# Reshaping a minibinder for a Paenibacillus phospholipase C/D domain protein

The target was a phospholipase C/D domain-containing protein from Paenibacillus, possibly a single domain of it. Its site spanned helices and loops, mixing aromatic side chains with many charged ones.

Target sequence: MPWPMVHFAVSNQLYAGKPTPYLLLGSIAPDSLHARGQTTREEKGRTHLVQNDQLASPALIMQTLQSYLDERPQVEWKDYIVGYFTHIYTDMKWTHHLYAEYKEQYRGEDIRHSYHQEAAQLEFELQRIAQEQGDDPVSMLLQAEGYAVEPLVTVSEVTKYRDMKIEWLNDAANEPYIVPIYFTLERVEEFVRVTSEELQKLFEQYDIEHLLQPIKID

Starting minibinder, 66 residues: VPPPADLGDGDFANAEAFFAWYYILGDDNPDDDEYMAEFARRYLSSPNPKYRRLGREILRELERRR

Every structure and outcome here was computed, and nothing was measured. A script chose the swaps, and each candidate was compared with the parent sequence, meaning the best design so far. Swaps always name binder residues.

## 1. D27E

Binder loop residue D27 lay against target W3 and formed a salt bridge with target K165. Lengthening it was predicted to be helpful, and the swap was kept.

E27 retained the bridge, traded W3 for target H34 and Y161, and hydrogen-bonded to Y161. The extra reach probably outweighed approaching the negative charge of target D31.

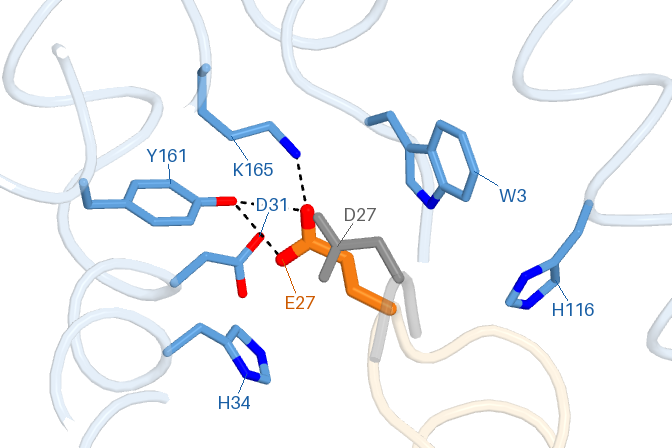
D27E near target W3, H34, Y161 and K165, with the old side chain gray, the new one orange and target residues blue. In every panel, a dashed line is a polar contact in that particular model; the text goes by what most predictions agree on, which may be fewer bonds.

## 2. I24Q

I24, in the binder's first helix, touched target Y99, I111 and R112, while its backbone hydrogen-bonded to target H116. Glutamine came out far behind in the prediction and was dropped.

No reliable binding arrangement emerged. A polar amide may be a poor substitute for branched hydrocarbon against this largely greasy patch.

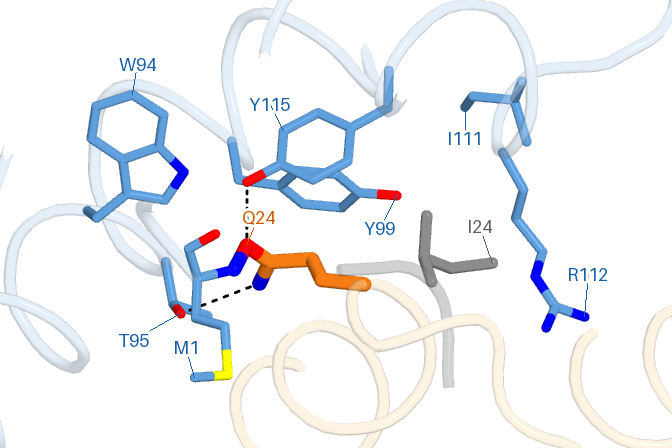
I24Q beside target Y99, I111 and R112.

## 3. L25Q + D28P + N29T + P30V

First-helix L25 nestled among target M1, T95, Y99 and Y115. In the following loop, D28 hydrogen-bonded to target H34 and R112, N29 did so to target Q38 and R112, and P30 grazed Q38. The combination was expected to enhance affinity and became the parent sequence.

Q25 stayed in the same pocket, adding hydrogen bonds to T95 and the M1 backbone. P28 only brushed H34, but T29 met target T39 and T40, and V30 touched Q38 and bonded backbone to backbone with T39. Binder D31 moved from Q38 to target T40 and R41, taking up a bond to the R41 backbone, while binder Y22 lost its own such bond and its contact with target K44. Better polar pairing and a reseated loop could both explain the gain, though no swap was isolated.

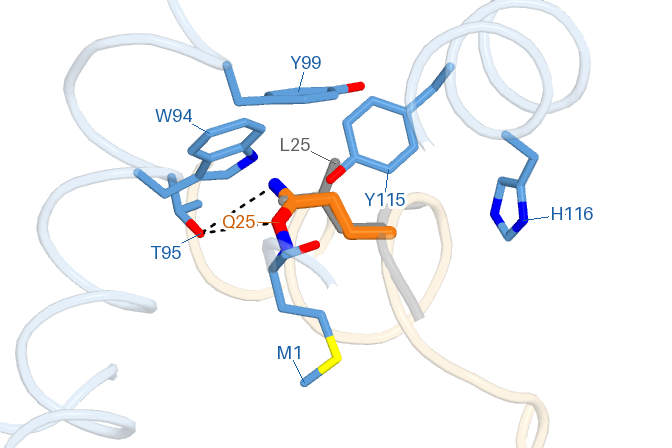
L25Q among target M1, T95, Y99 and Y115.

## 4. Y35F

Y35, in the second helix, leaned on target R41 and hydrogen-bonded to target D53. Removing its hydroxyl was predicted to be harmless but brought no gain, so tyrosine stayed.

F35 kept the R41 contact without the D53 bond, suggesting that the hydroxyl contributed little in this design.

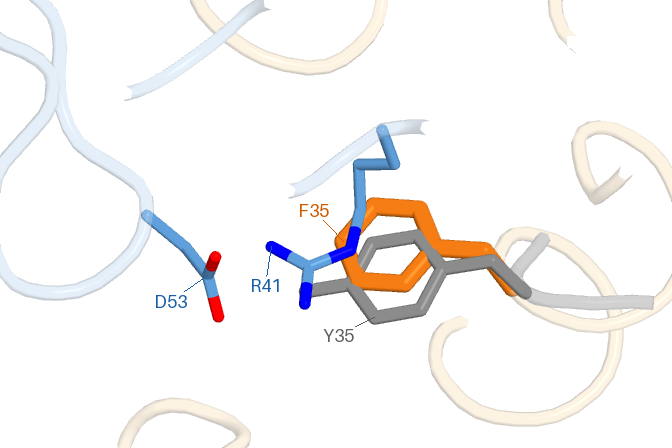
Y35F next to target R41 and D53.

## 5. F18E + Y35Q

First-helix F18 covered target V50 and D53, and Y35 engaged target R41 and D53. Replacing both rings was predicted to be very harmful, and the parent sequence stood.

The binder could not be placed with confidence. Glutamate at 18 would lose hydrophobic contact and might repel D53, although losing the ring at 35 could also have mattered.

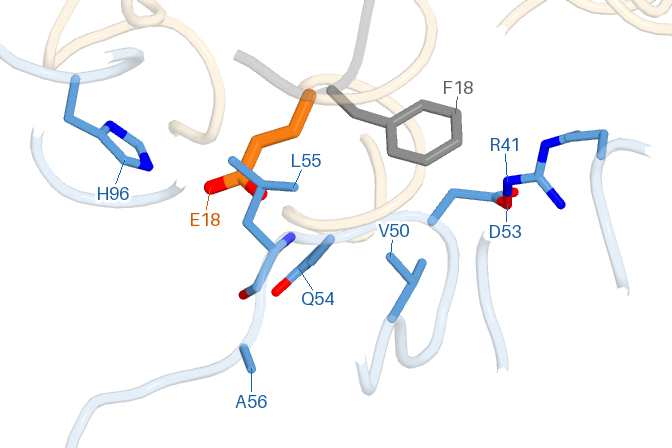
F18E, overlaid on the earlier design's pose, near target V50 and D53.

## 6. Y22F + R42E

First-helix Y22 rested against target R41, whereas second-helix R42 had no consistent target contact. This candidate came out ahead in the prediction, and both swaps were carried forward.

F22 touched target K44 as well as R41, and binder E27 gained a backbone hydrogen bond to K44. E42 also lacked a steady partner. The ring may have settled better without its hydroxyl, or a more negative binder may have suited the site's many basic residues. The pairing left this unresolved.

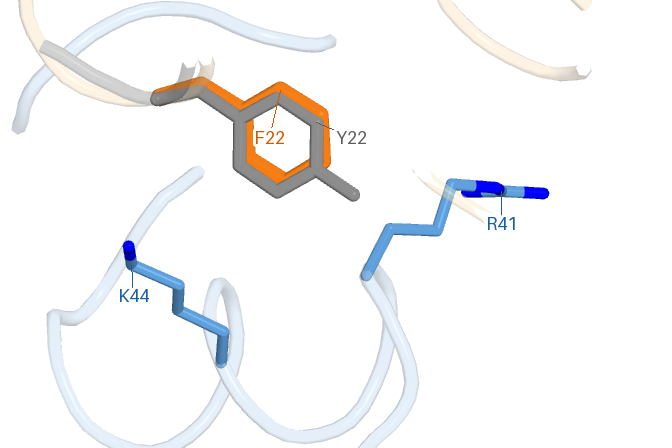
Y22F alongside target R41 and K44.

## 7. D6E

D6, in the binder's opening loop, made no lasting contact with the target. The longer acid was expected to reduce affinity and was not kept.

E6 found no stable partner either, so the contacts did not explain the result.

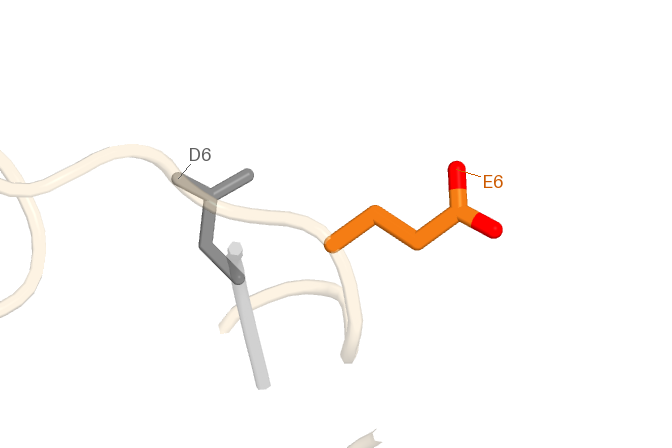
D6E, with no target residue close enough to draw.

## 8. N14M + Q25H

In the first helix, N14 touched target Q54, and Q25 hydrogen-bonded to target T95 and the M1 backbone. The pair fell far behind in the prediction and was discarded.

There was no trustworthy pose to inspect. A rigid histidine ring might miss glutamine's hydrogen bonds, but methionine could share the blame.

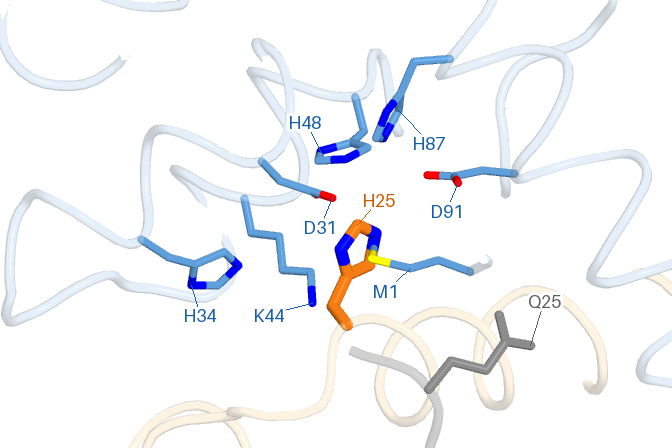
Q25H, superimposed on the earlier pose, with target M1, K44, H48 and D91.

## 9. I24P

I24 now sat against target Y99 and R112, its backbone still bonded to target H116. Proline was expected to reduce affinity sharply, so isoleucine remained.

The complex was too uncertain to assign contacts. Proline lacks a backbone amide hydrogen and may have distorted the end of the helix.

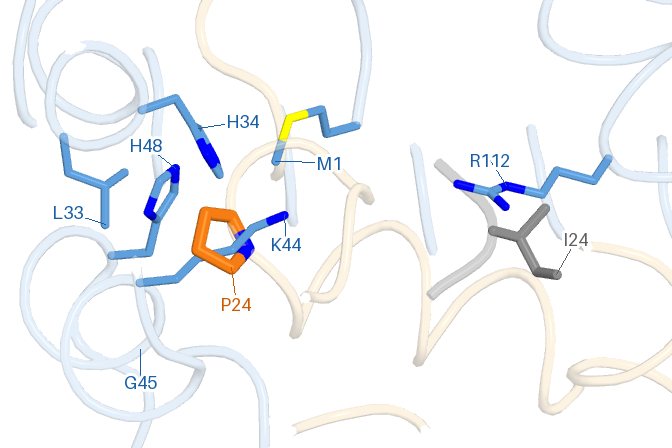
I24P, laid onto the earlier pose, with target H34, K44 and R112.

## 10. A17L + Y35F

First-helix A17 met target H96, and Y35 by now hydrogen-bonded to both target R41 and D53. Together the swaps were predicted to be strongly harmful, and neither was kept.

No convincing complex formed. Since Y35F alone had been neutral in an earlier parent sequence, leucine crowding H96 was the likelier cause, though the hydroxyl might have become more important since then.

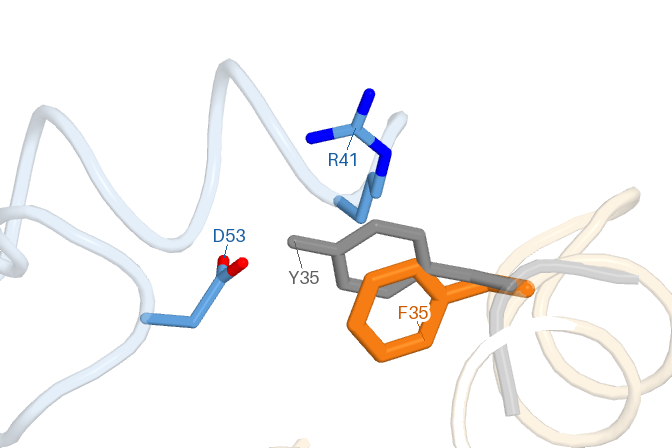
Y35F, overlaid on the earlier pose, beside target R41 and D53.

## 11. E27L

Loop residue E27 touched target H34, hydrogen-bonded to target Y161 and K44 (the latter through its own backbone), and paired with target K165. Leucine came out far behind in the prediction and was rejected.

Its placement was unresolved. A hydrocarbon side chain can supply neither the salt bridge nor the Y161 bond, which probably explained the loss.

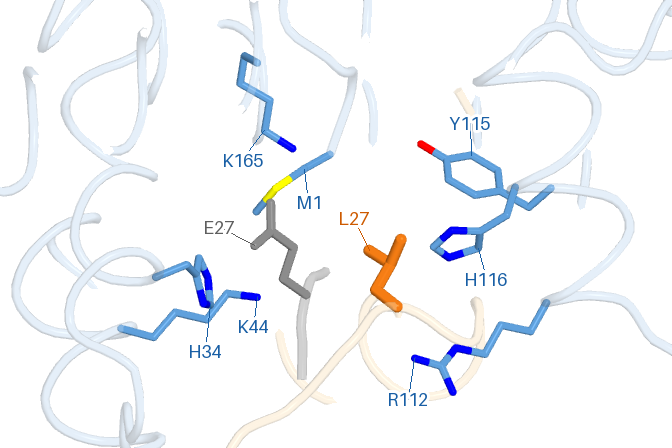
E27L, superimposed on the earlier pose, near target H34, K44 and K165.

## 12. E27K + T29S

While E27 bridged to target K165, its loop neighbor T29 lay along target T39, T40, R41 and K44. This candidate was expected to reduce affinity greatly, leaving the parent sequence unchanged.

No dependable pose appeared. Lysine would plausibly repel K165, and serine lacks a methyl group that may have helped seat the loop.

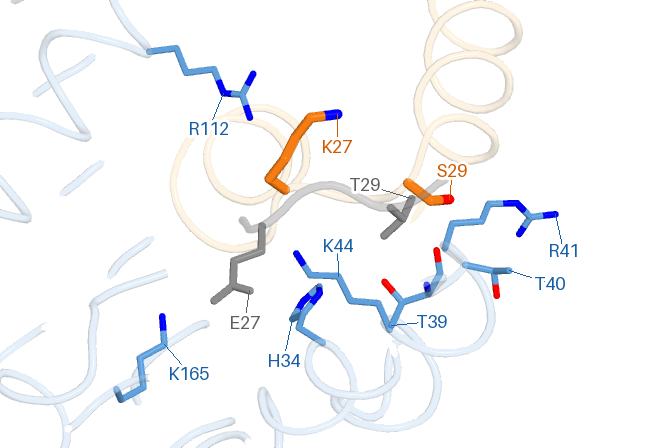
E27K + T29S, laid onto the earlier pose, with target T39, T40, R41 and K165.

## 13. I24H

Near the end of the first helix, I24 offered a nonpolar surface to target Y99 and R112. Histidine was predicted to be severely harmful and was set aside.

New contacts could not be read reliably. As with glutamine, a more polar side chain of different shape apparently could not stand in for isoleucine.

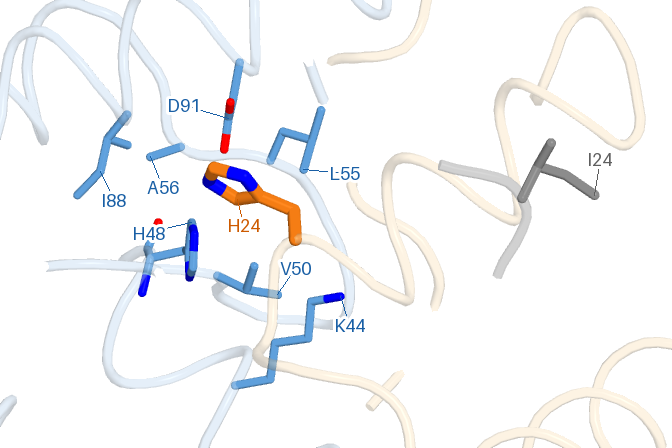
I24H, overlaid on the earlier pose, with target K44, H48, V50 and D91.

## 14. Y23R + Q25R + E61K + R64Q

In the first helix, Y23 skimmed target R112 and Q25 filled the pocket by target M1 and T95. In the third, E61 sat near the like-charged target D110, while R64 salt-bridged to D110 and bonded to the backbone of target E109. The set landed far behind in the prediction and was dropped.

The binder found no well-defined position. Arginine may have overfilled the pocket at 25, and the lost bridge or added positive charge could also have hurt.

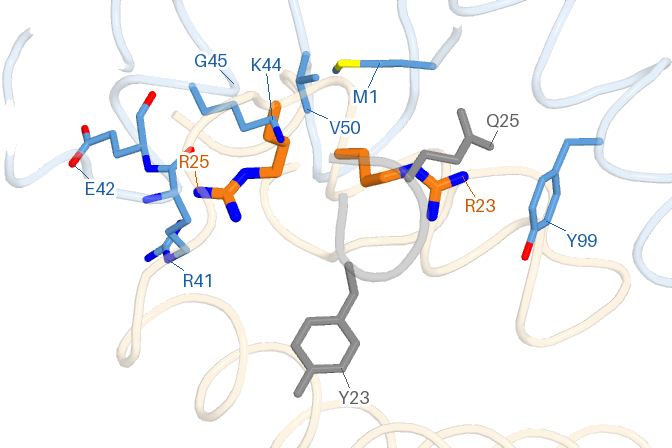
Y23R + Q25R, superimposed on the earlier pose, with target M1, R41, K44 and Y99.

## 15. D31Y + R65Q

Binder loop residue D31 contacted target T40 and R41, hydrogen-bonding to the R41 backbone. Third-helix R65 touched target R112 despite their shared charge. The swaps were predicted to be very harmful and were not adopted.

The resulting pose was unreliable. Glutamine should ease the repulsion, so a bulky ring replacing the small acid seemed the likelier problem, though neither was tested alone.

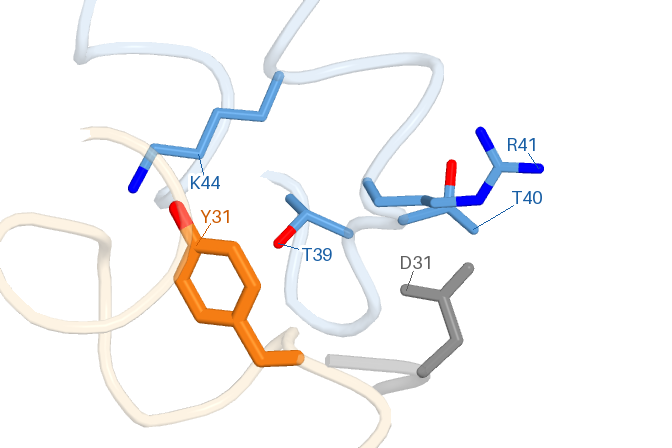
D31Y, laid onto the earlier pose, near target T40 and R41.

## 16. I24S + E27Q

I24 pressed against target Y99 and R112, and E27 reached target Y161 and K165. Changing both was expected to reduce affinity steeply, and the parent sequence held.

No credible interface resulted. Serine removes hydrophobic bulk and glutamine removes the charge, and earlier single swaps at these positions suggested that either could matter.

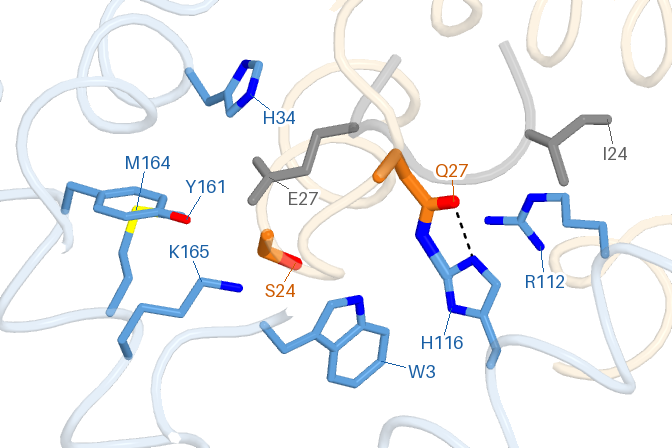
I24S + E27Q with target R112, H116, Y161 and K165.

## 17. P3A + E16D

P3, in the opening loop, lightly brushed target N52 and D53, and first-helix E16 formed a salt bridge with target K103. The candidate came out far behind in the prediction and was discarded.

Its binding geometry remained uncertain. Aspartate might fall short of K103, or losing proline might loosen the binder's tail.

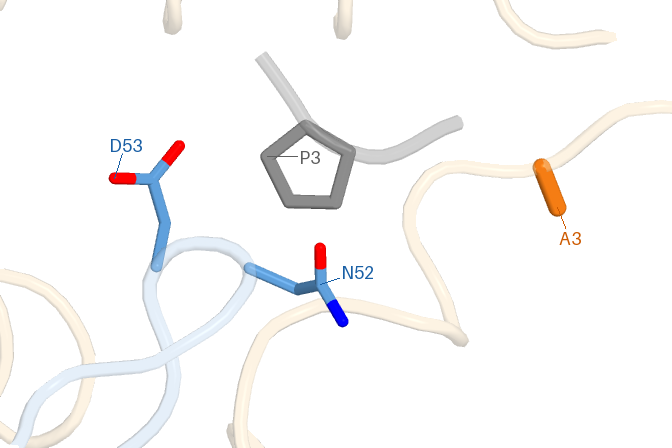
P3A, overlaid on the earlier pose, beside target N52 and D53.

## What this target wants from a binder

The best design was candidate 6, which carried Y22F + L25Q + D27E + D28P + N29T + P30V + R42E and came out far ahead of the start in the prediction, with a confidently modelled interface.

Final sequence: VPPPADLGDGDFANAEAFFAWFYIQGEPTVDDDEYMAEFAREYLSSPNPKYRRLGREILRELERRR

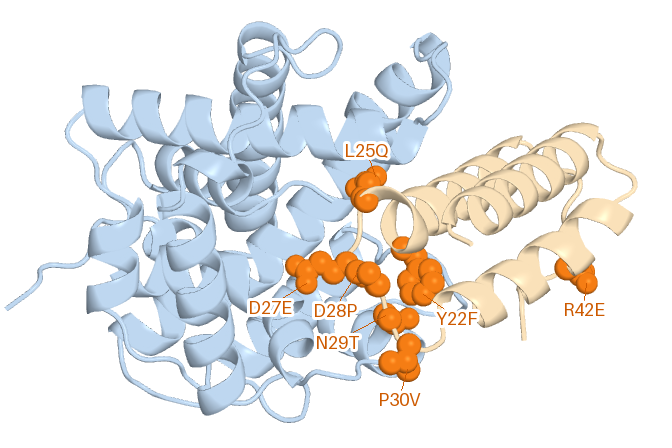
The final complex, with the target pale blue, the binder pale orange and side chains that differ from the start as orange spheres.

The predictions favored a largely hydrophobic face on the binder's first helix: F18 by target V50, F22 by target R41 and K44, small A17 by target H96, and especially I24 by target Y99 and R112. W21, never varied, lay among target M1, H48 and L55 and bonded to target D91. Polar partners completed the helix, with Q25 meeting target T95 and E16 meeting target K103.

In the loop, the clearest preference was for glutamate at 27, reaching target Y161 and K165. Binder T29, V30 and D31 followed the target from Q38 to R41, while position 35 accepted either tyrosine or phenylalanine when tested alone.

The predictions argued against polar residues or proline at 24 and against removing the charge at 27. Less certainly, because those swaps came in groups, they discouraged an acid at 18, a shorter acid at 16, and extra bulk at 17, 25 or 31.